Q: The target is a pectinesterase inhibitor domain-containing protein from Saponaria officinalis.

Target sequence: MRQFIIYLLMVSFITSTSAINGIVSDTCMKMMKLNLYYNTPVHFCVTALNSDPRSSNATNIQQLTEISFEMDISKAKSITVTIDNLLKNTTQHDNSTREAFNYCKQIYSFVSIELTAGLKALKAKNYETAFVVADTAFQGASICQLGLTKHMIGFSTFTRENTYFMHLASISASFLFPHN

Starting minibinder: MSDFLSDDDIEEILEGLKDLYKRLQKFLDEIKDEIKKLEDDDDDDEVEEAKEEIARVKRFMKRVRFLYFKLSKQ

This is the structural model for those sequences.
């Protein structure tokens, strides 16, 4: 009994470790290194996907890519809330700063609509449309960042959140790039 | 767009897309003005980076315009 239980725990541990770490780590290792355009580190991909509890049930790249799109959508909504909070705290003397954040809010509103449609396309296995959407989300955050360059002093929290979203979107695009 | 949207919701989105497109055009014009300054300094690397930003902004504007036309057909 005790030796059999120890054997089952060892086999279960080996199987679980290989399955859990294998798919996220292997997919990130393969897909992020193949597509250097977005320049997102492999360790970011592994950490980000493993932070989502749905990743523990994923058995293929399709499921991981769907999770990454859900993470993009959720983060875009969170960033919109962050922008709204920042706009409440700006004074009239910061008109150009206020315009830059309104610009980013409009970008994230558009990106959120695109990501919702892109997830639907991904679930229908329309990988070309899903890739274009993920790339569009990345580019939107990049354009937002460029519009904020003059105002980055004092807004490092937003800059960090925006850069985090860019890396999330790059995971989604990178996982779809070979189908492209 | 997977769920039902009212005609008022669609009109609000369309107005937002028009405004975003106009703001992106202004941003594109600012990058073009920056290139003229950089060309006076003969900084080829910065000019190439700015041209790449123009291409990115134009591609993003095409996506905004495409969504606008897609929603306006409904």
């Amino acid at each position: 009994m005790r030796q059999f239980i120890i054997y089952l725990l060892m086999v279960s541990f080996i199987t679980s470790t290989s399955a859990i770490n294998g798919i996220v780590s292997d997919t990130c290792m393969k897909m992020m290194k193949l597509n250097l355009y977005y320049n997102t580190p492999v360790h970011f991909c592994v950490t980000a996907l493993n932070s989502d509890p749905r990743s523990s049930n994923a058995t293929n790249i399709q499921q991981l890519t769907e999770i990454s799109f859900e993470m993009d959508i959720s983060k875009a909504k969170s960033i919109t809330v962050t922008i709204d909070n920042l706009l409440k705290n700006t004074t009239q003397h910061d008109n150009s700063t206020r315009e830059a954040f309104n610009y980013c809010k409009q970008i994230y509103s558009f990106v959120s609509i695109e990501l919702t449609a892109g997830l639907k396309a991904l679930k229908a296995k329309n990988y070309e449309t899903a890739f274009v959407v993920a790339d569009t989300a990345f580019q939107g955050a990049s354009i937002c960042q460029l519009g904020l360059t003059k105002h980055m002093i004092g807004f490092s929290t937003f800059t960090r959140e925006n850069t985090y979203f860019m890396h999330l979107a790059s995971i989604s695009a990178s996982f779809l790039f070979p189908h492209n | 767009m997977s769920d039902f949207l009212s005609d008022d919701d669609i009109e609000e989105i369309l107005e937002g897309l028009k405004d975003l497109y106009k703001r992106l055009q202004k941003f594109l014009d600012e990058i073009k003005d920056e290139i003229k300054k950089l060309e006076d300094d003969d900084d080829d690397d910065e000019v190439e980076e700015a041209k790449e930003e123009i291409a990115r902004v134009k591609r993003f504007m095409k996506r905004v315009r495409f969504l606008y036309f897609k929603l306006s057909k409904q």

A: All structures and changes in binding described here are computed predictions, not measurements.

Q: What does L20N, in the binder's first helix, do?

A: It is expected to hurt badly. L20 nestles against target Y103, Q106, I107 and F110, whereas the asparagine variant has no reliable placement on the target. A polar amide probably suits this largely hydrophobic patch poorly.

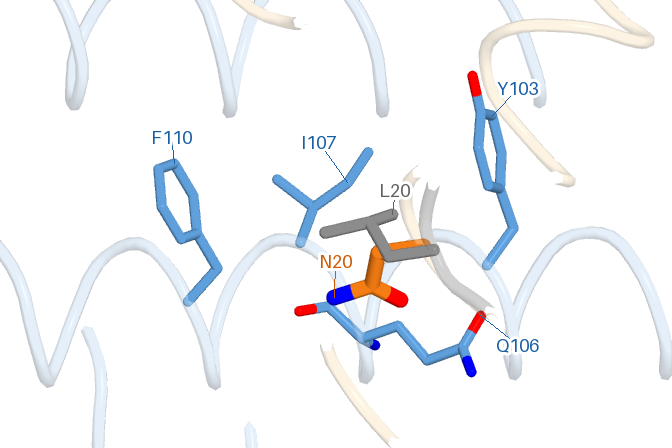
L20N is overlaid on the earlier pose beside target Y103, Q106, I107 and F110, with the old side chain gray, the new one orange and target residues blue. Only one of the repeated predictions is pictured each time, with dashes for its possible hydrogen bonds; a bond that most other predictions lack is treated as absent in the text.

Q: And L24Y, a turn along that helix?

A: The predicted effect is strongly negative. L24 rests against target Y103, and with tyrosine the binding arrangement becomes uncertain. The larger ring and its hydroxyl may not fit there.

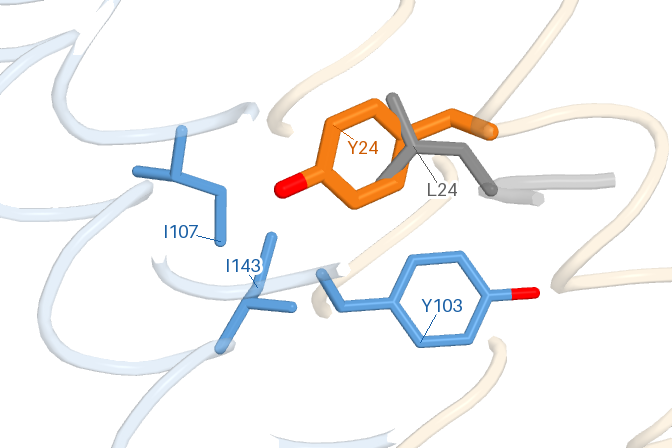
L24Y is shown with target Y103, I107 and I143.

Q: What about L20F?

A: This is expected to hurt greatly. Leucine's fit against target Y103, Q106, I107 and F110 gives way to an uncertain complex. Phenylalanine is hydrophobic too, which suggests that size and shape also matter.

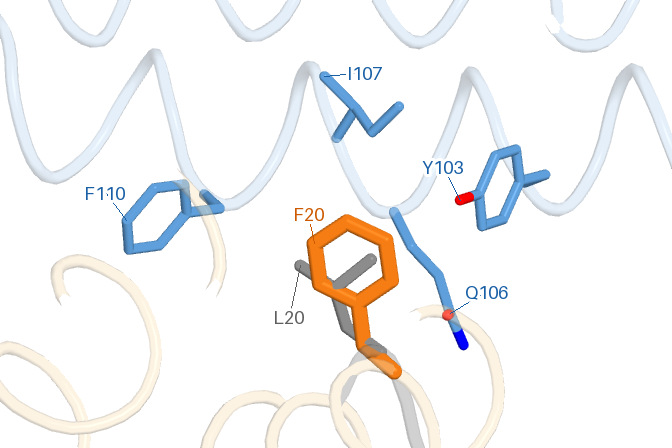
L20F appears beside target Y103, Q106, I107 and F110.

Q: How do M1A, L17F, F27R and R63K fare together?

A: Their predicted effect is sharply negative, leaving no trustworthy docking. Originally, M1 in the terminal loop touches target I113, while first-helix L17 meets target F110 and F27 covers target I143 and L146. Second-helix R63 lies against target F110, V132 and T136 and forms a salt bridge with E114. Putting a charge in place of F27 could be costly, but no single edit can be blamed.

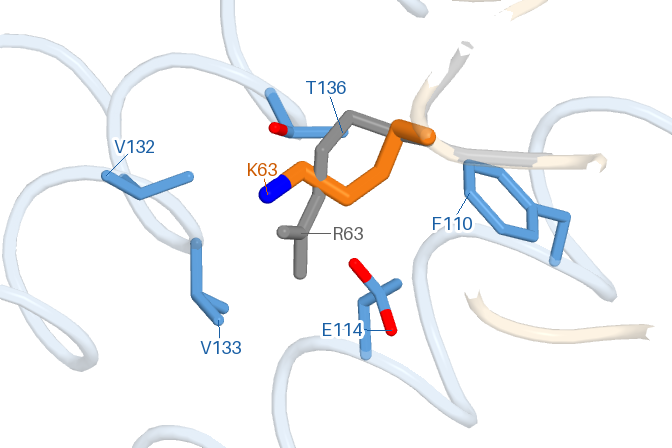
R63K is overlaid on the earlier pose near target F110, E114, V132, V133 and T136.

Q: What happens with L20Y?

A: Predicted binding suffers heavily, and the binder cannot be placed with confidence. Like phenylalanine, tyrosine may be too bulky for the space leucine fills beside target I107 and F110.

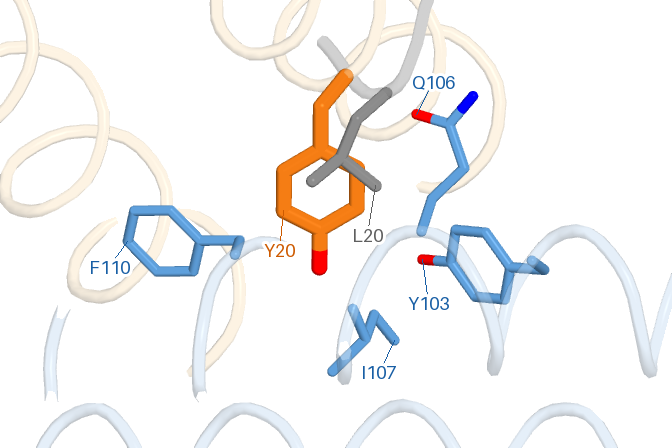
L20Y is drawn with target Y103, Q106, I107 and F110.

Q: And F60E, in the binder's second helix?

A: It is expected to hurt severely. F60 spreads across target F110, V111, T136, Q139, G140 and I143, while the glutamate variant finds no dependable position. Losing the ring and bringing a charge into a mostly nonpolar site probably both count against it.

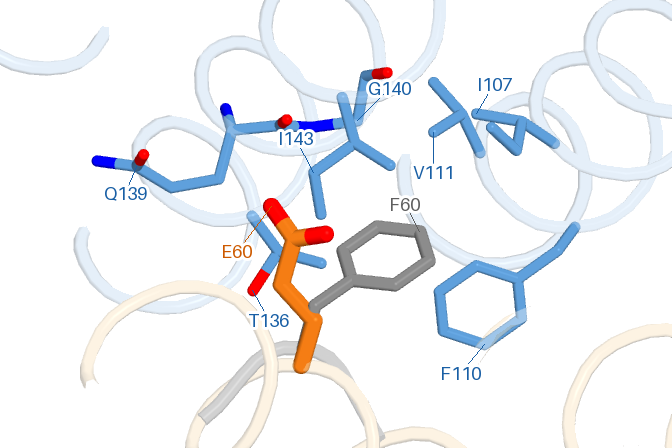
F60E is overlaid on the earlier pose amid target I107, F110, V111, T136, Q139, G140 and I143.

Q: What does F60T do?

A: The predicted effect is strongly negative, with the docking again unresolved. Threonine is uncharged but small, and likely cannot span the surface the ring covers between target F110 and I143.

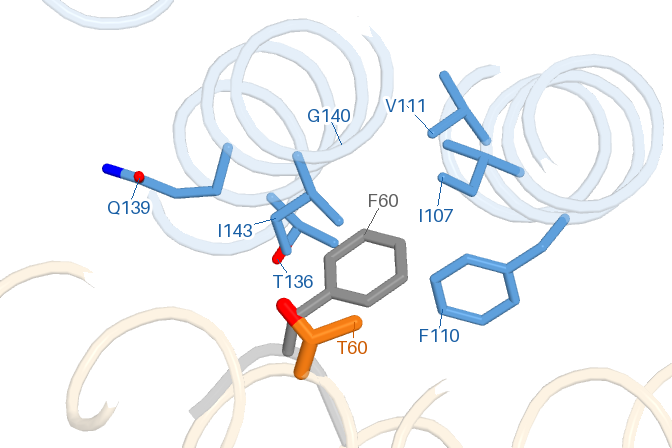
F60T is overlaid on the earlier pose amid target I107, F110, V111, T136, Q139, G140 and I143.

Q: What if R23Y, L24M, E53L and R63L come in one step?

A: They are expected to hurt a great deal, and no clear complex emerges. First-helix R23 normally forms a salt bridge and a backbone hydrogen bond with target E99, hydrogen-bonds to Q106 and leans on Y103. L24 also meets target Y103, and second-helix E53 touches target L146. Replacing R23 and R63 removes the charges that pair with target E99 and E114, though the cost cannot be divided among the edits.

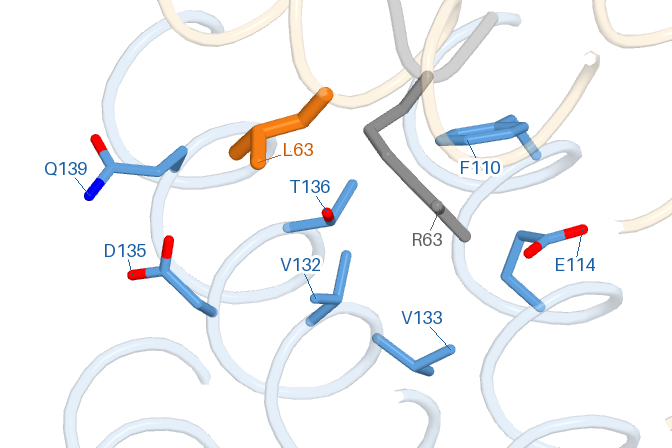
R63L is shown with target F110, E114, V132, V133, D135, T136 and Q139.

Q: How about V57I, in the second helix?

A: This is expected to help. Both valine and isoleucine contact target I143, and the extra carbon may fill the space more snugly. Binder F27 also gains a contact with target G147. The V57I design becomes the running best.

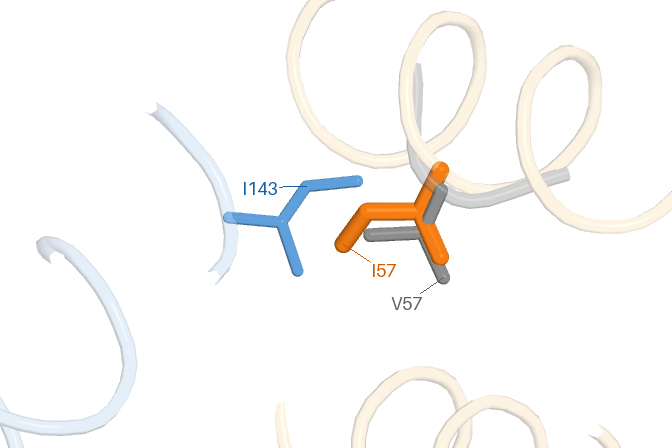
V57I appears beside target I143.

Q: What does F27H do on that background?

A: The predicted effect is positive. F27 lies against target Y103, I143, L146, G147 and K150. Histidine keeps only Y103 and L146, but adds a hydrogen bond to Y103, so a smaller, polar ring may suit this spot. Elsewhere, binder R56 reaches target I143, and binder D19 loses its hydrogen bond to target Q106. F27H joins V57I in the running best.

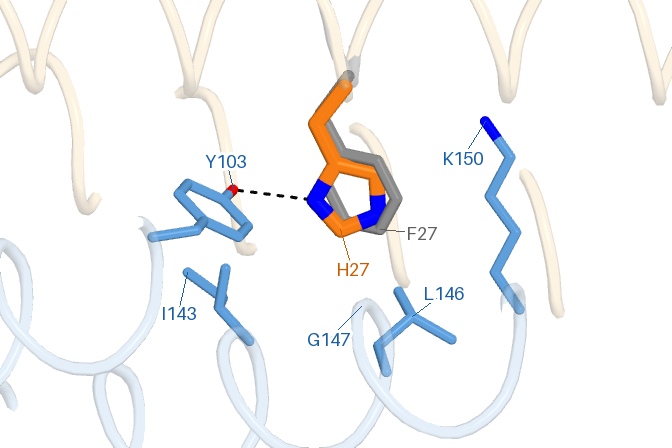
F27H is drawn with target Y103, I143, L146, G147 and K150.

Q: And F60S?

A: It is expected to hurt badly. In the running best, F60 touches target I107 as well as its earlier partners, but with serine the binder's placement is doubtful. So small a side chain presumably leaves the site unfilled.

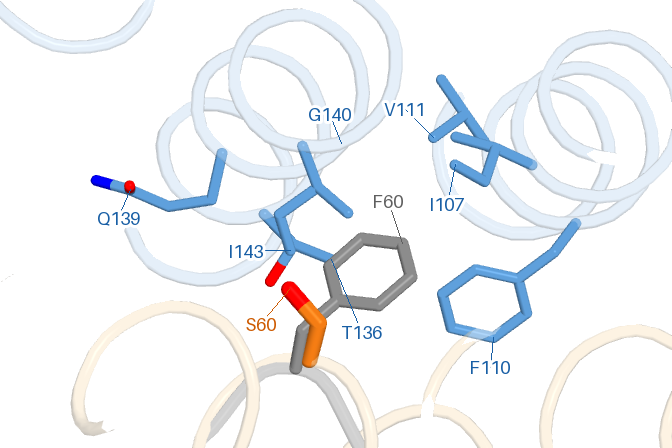
F60S is overlaid on the earlier pose amid target I107, F110, V111, T136, Q139, G140 and I143.

Q: What about M1W, at the binder's tip?

A: The predicted effect is about neutral. Methionine contacts target I113, whereas tryptophan only grazes target A117, suggesting that this loop position contributes little. The running best keeps M1.

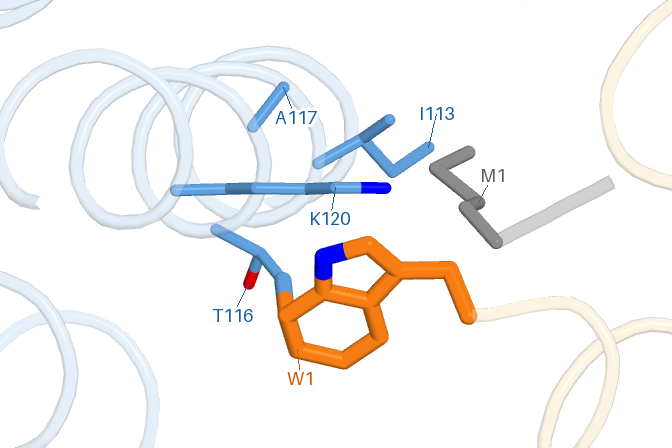
M1W is shown with target I113, T116, A117 and K120.

Q: How do G16L, I57M, F60T and V64M do together?

A: The combination is expected to hurt greatly and yields no credible docking. Beforehand, first-helix G16 just brushes target Q106, while second-helix I57 meets target I143 and V64 meets target F110. F60T was already very damaging alone in the predictions and could account for this, so little can be said of the other edits.

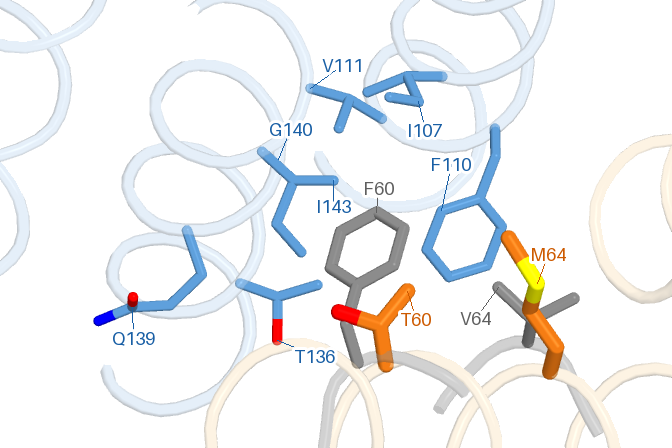
F60T and V64M are overlaid on the earlier pose near target I107, F110, V111, T136, Q139, G140 and I143.

Q: What happens with L20M?

A: The predicted effect is strongly negative. Methionine keeps leucine's contacts with target Q106, I107 and F110 but loses Y103, while binder D19 regains its hydrogen bond to target Q106. These modest shifts do not fully explain so large a drop, though leucine's branched shape may fit better than a flexible chain.

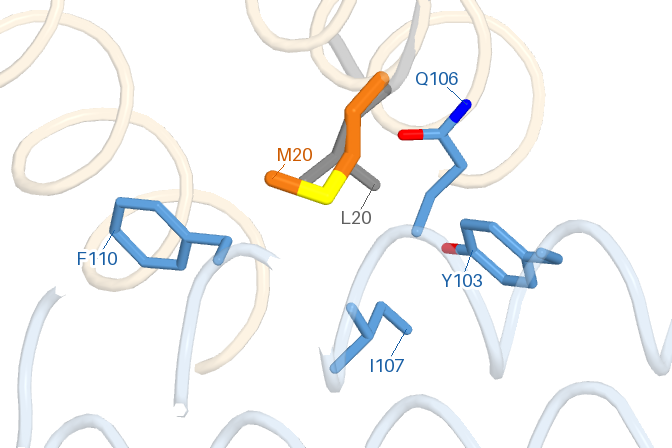
L20M appears beside target Y103, Q106, I107 and F110.

Q: And L20A?

A: Alanine is expected to hurt severely, leaving the complex ill-defined. Its methyl group is probably too short to fill leucine's place among target Y103, Q106, I107 and F110.

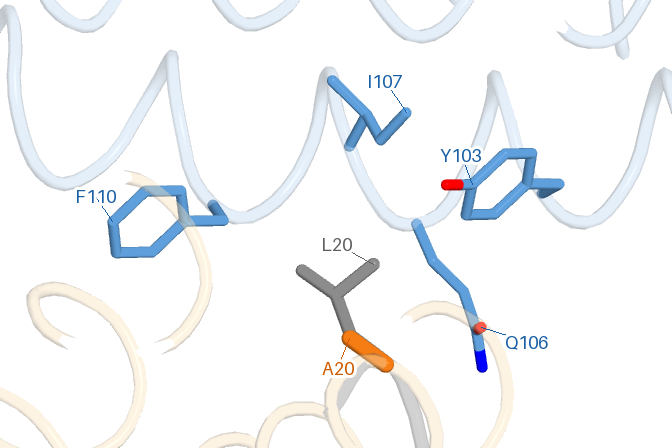
L20A is overlaid on the earlier pose beside target Y103, Q106, I107 and F110.

Q: What comes of G16D, R23K, R56M and K73A together?

A: They are expected to help. D16, like glycine, only skims target Q106. K23 retains arginine's contacts with target Y103 and Q106, including the hydrogen bond to Q106, but drops the salt bridge to E99. In the second helix, M56 gives up arginine's hydrogen bond to target Q139, stays against Q139 and I143, and adds S142. Position 73 makes no lasting target contact either way, and binder D19 recovers its hydrogen bond to target Q106.

Methionine's nonpolar chain may suit the surface around target I143, but no edit can be credited alone. All four enter the running best.

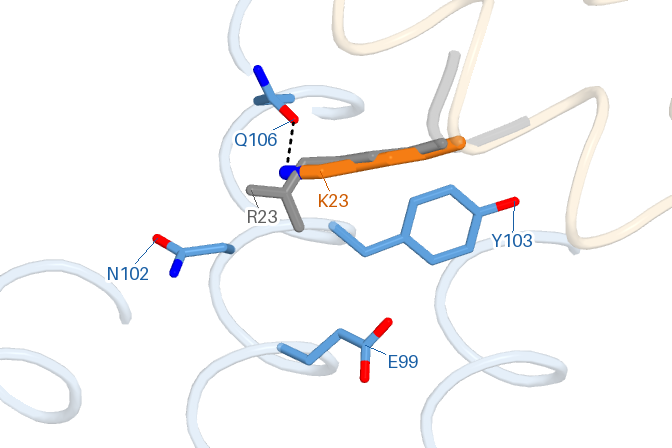
R23K is drawn with target E99, N102, Y103 and Q106.

Q: Which design is best overall?

A: It is the one carrying G16D, R23K, F27H, R56M, V57I and K73A. Its predicted binding is far better than the starting design's, and its interface is modelled with confidence.

Final sequence: MSDFLSDDDIEEILEDLKDLYKKLQKHLDEIKDEIKKLEDDDDDDEVEEAKEEIAMIKRFMKRVRFLYFKLSAQ

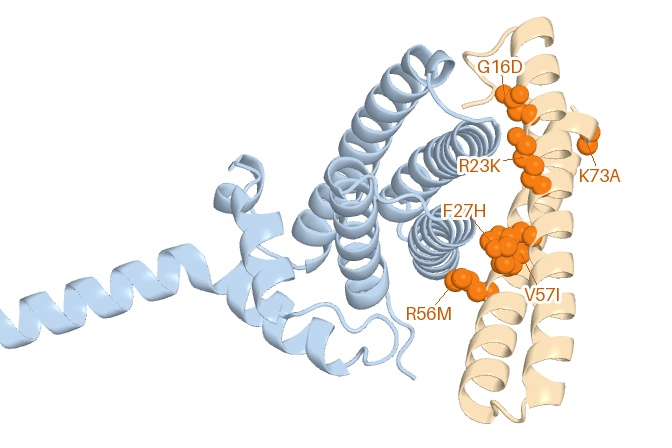
The whole final complex shows the target in pale blue and the binder in pale orange, with side chains that differ from the start as orange spheres.

Q: What does this target want from a binder?

A: The predictions favor two helices covering a largely hydrophobic surface around target Y103, I107, F110 and I143. Binder L20 and F60 appear to anchor it. Position 20 favors leucine over smaller, polar, aromatic or unbranched replacements. Position 60 favors its large hydrophobic ring over small or charged residues. Nearby, the predictions favor isoleucine at 57 against target I143, histidine at 27 hydrogen-bonding to target Y103, and leucine over tyrosine at 24.

Around this core, the modelled binder has D19 and K23 hydrogen-bonding to target Q106, and K26, E30 and R63 forming salt bridges with target E99, K150 and E114, respectively. None of those binder residues is tested alone, so their individual worth is uncertain, while position 1 seems tolerant. Above all, the predictions favor keeping L20 and F60, avoiding added bulk at 20 and 24, and refining the positions around them.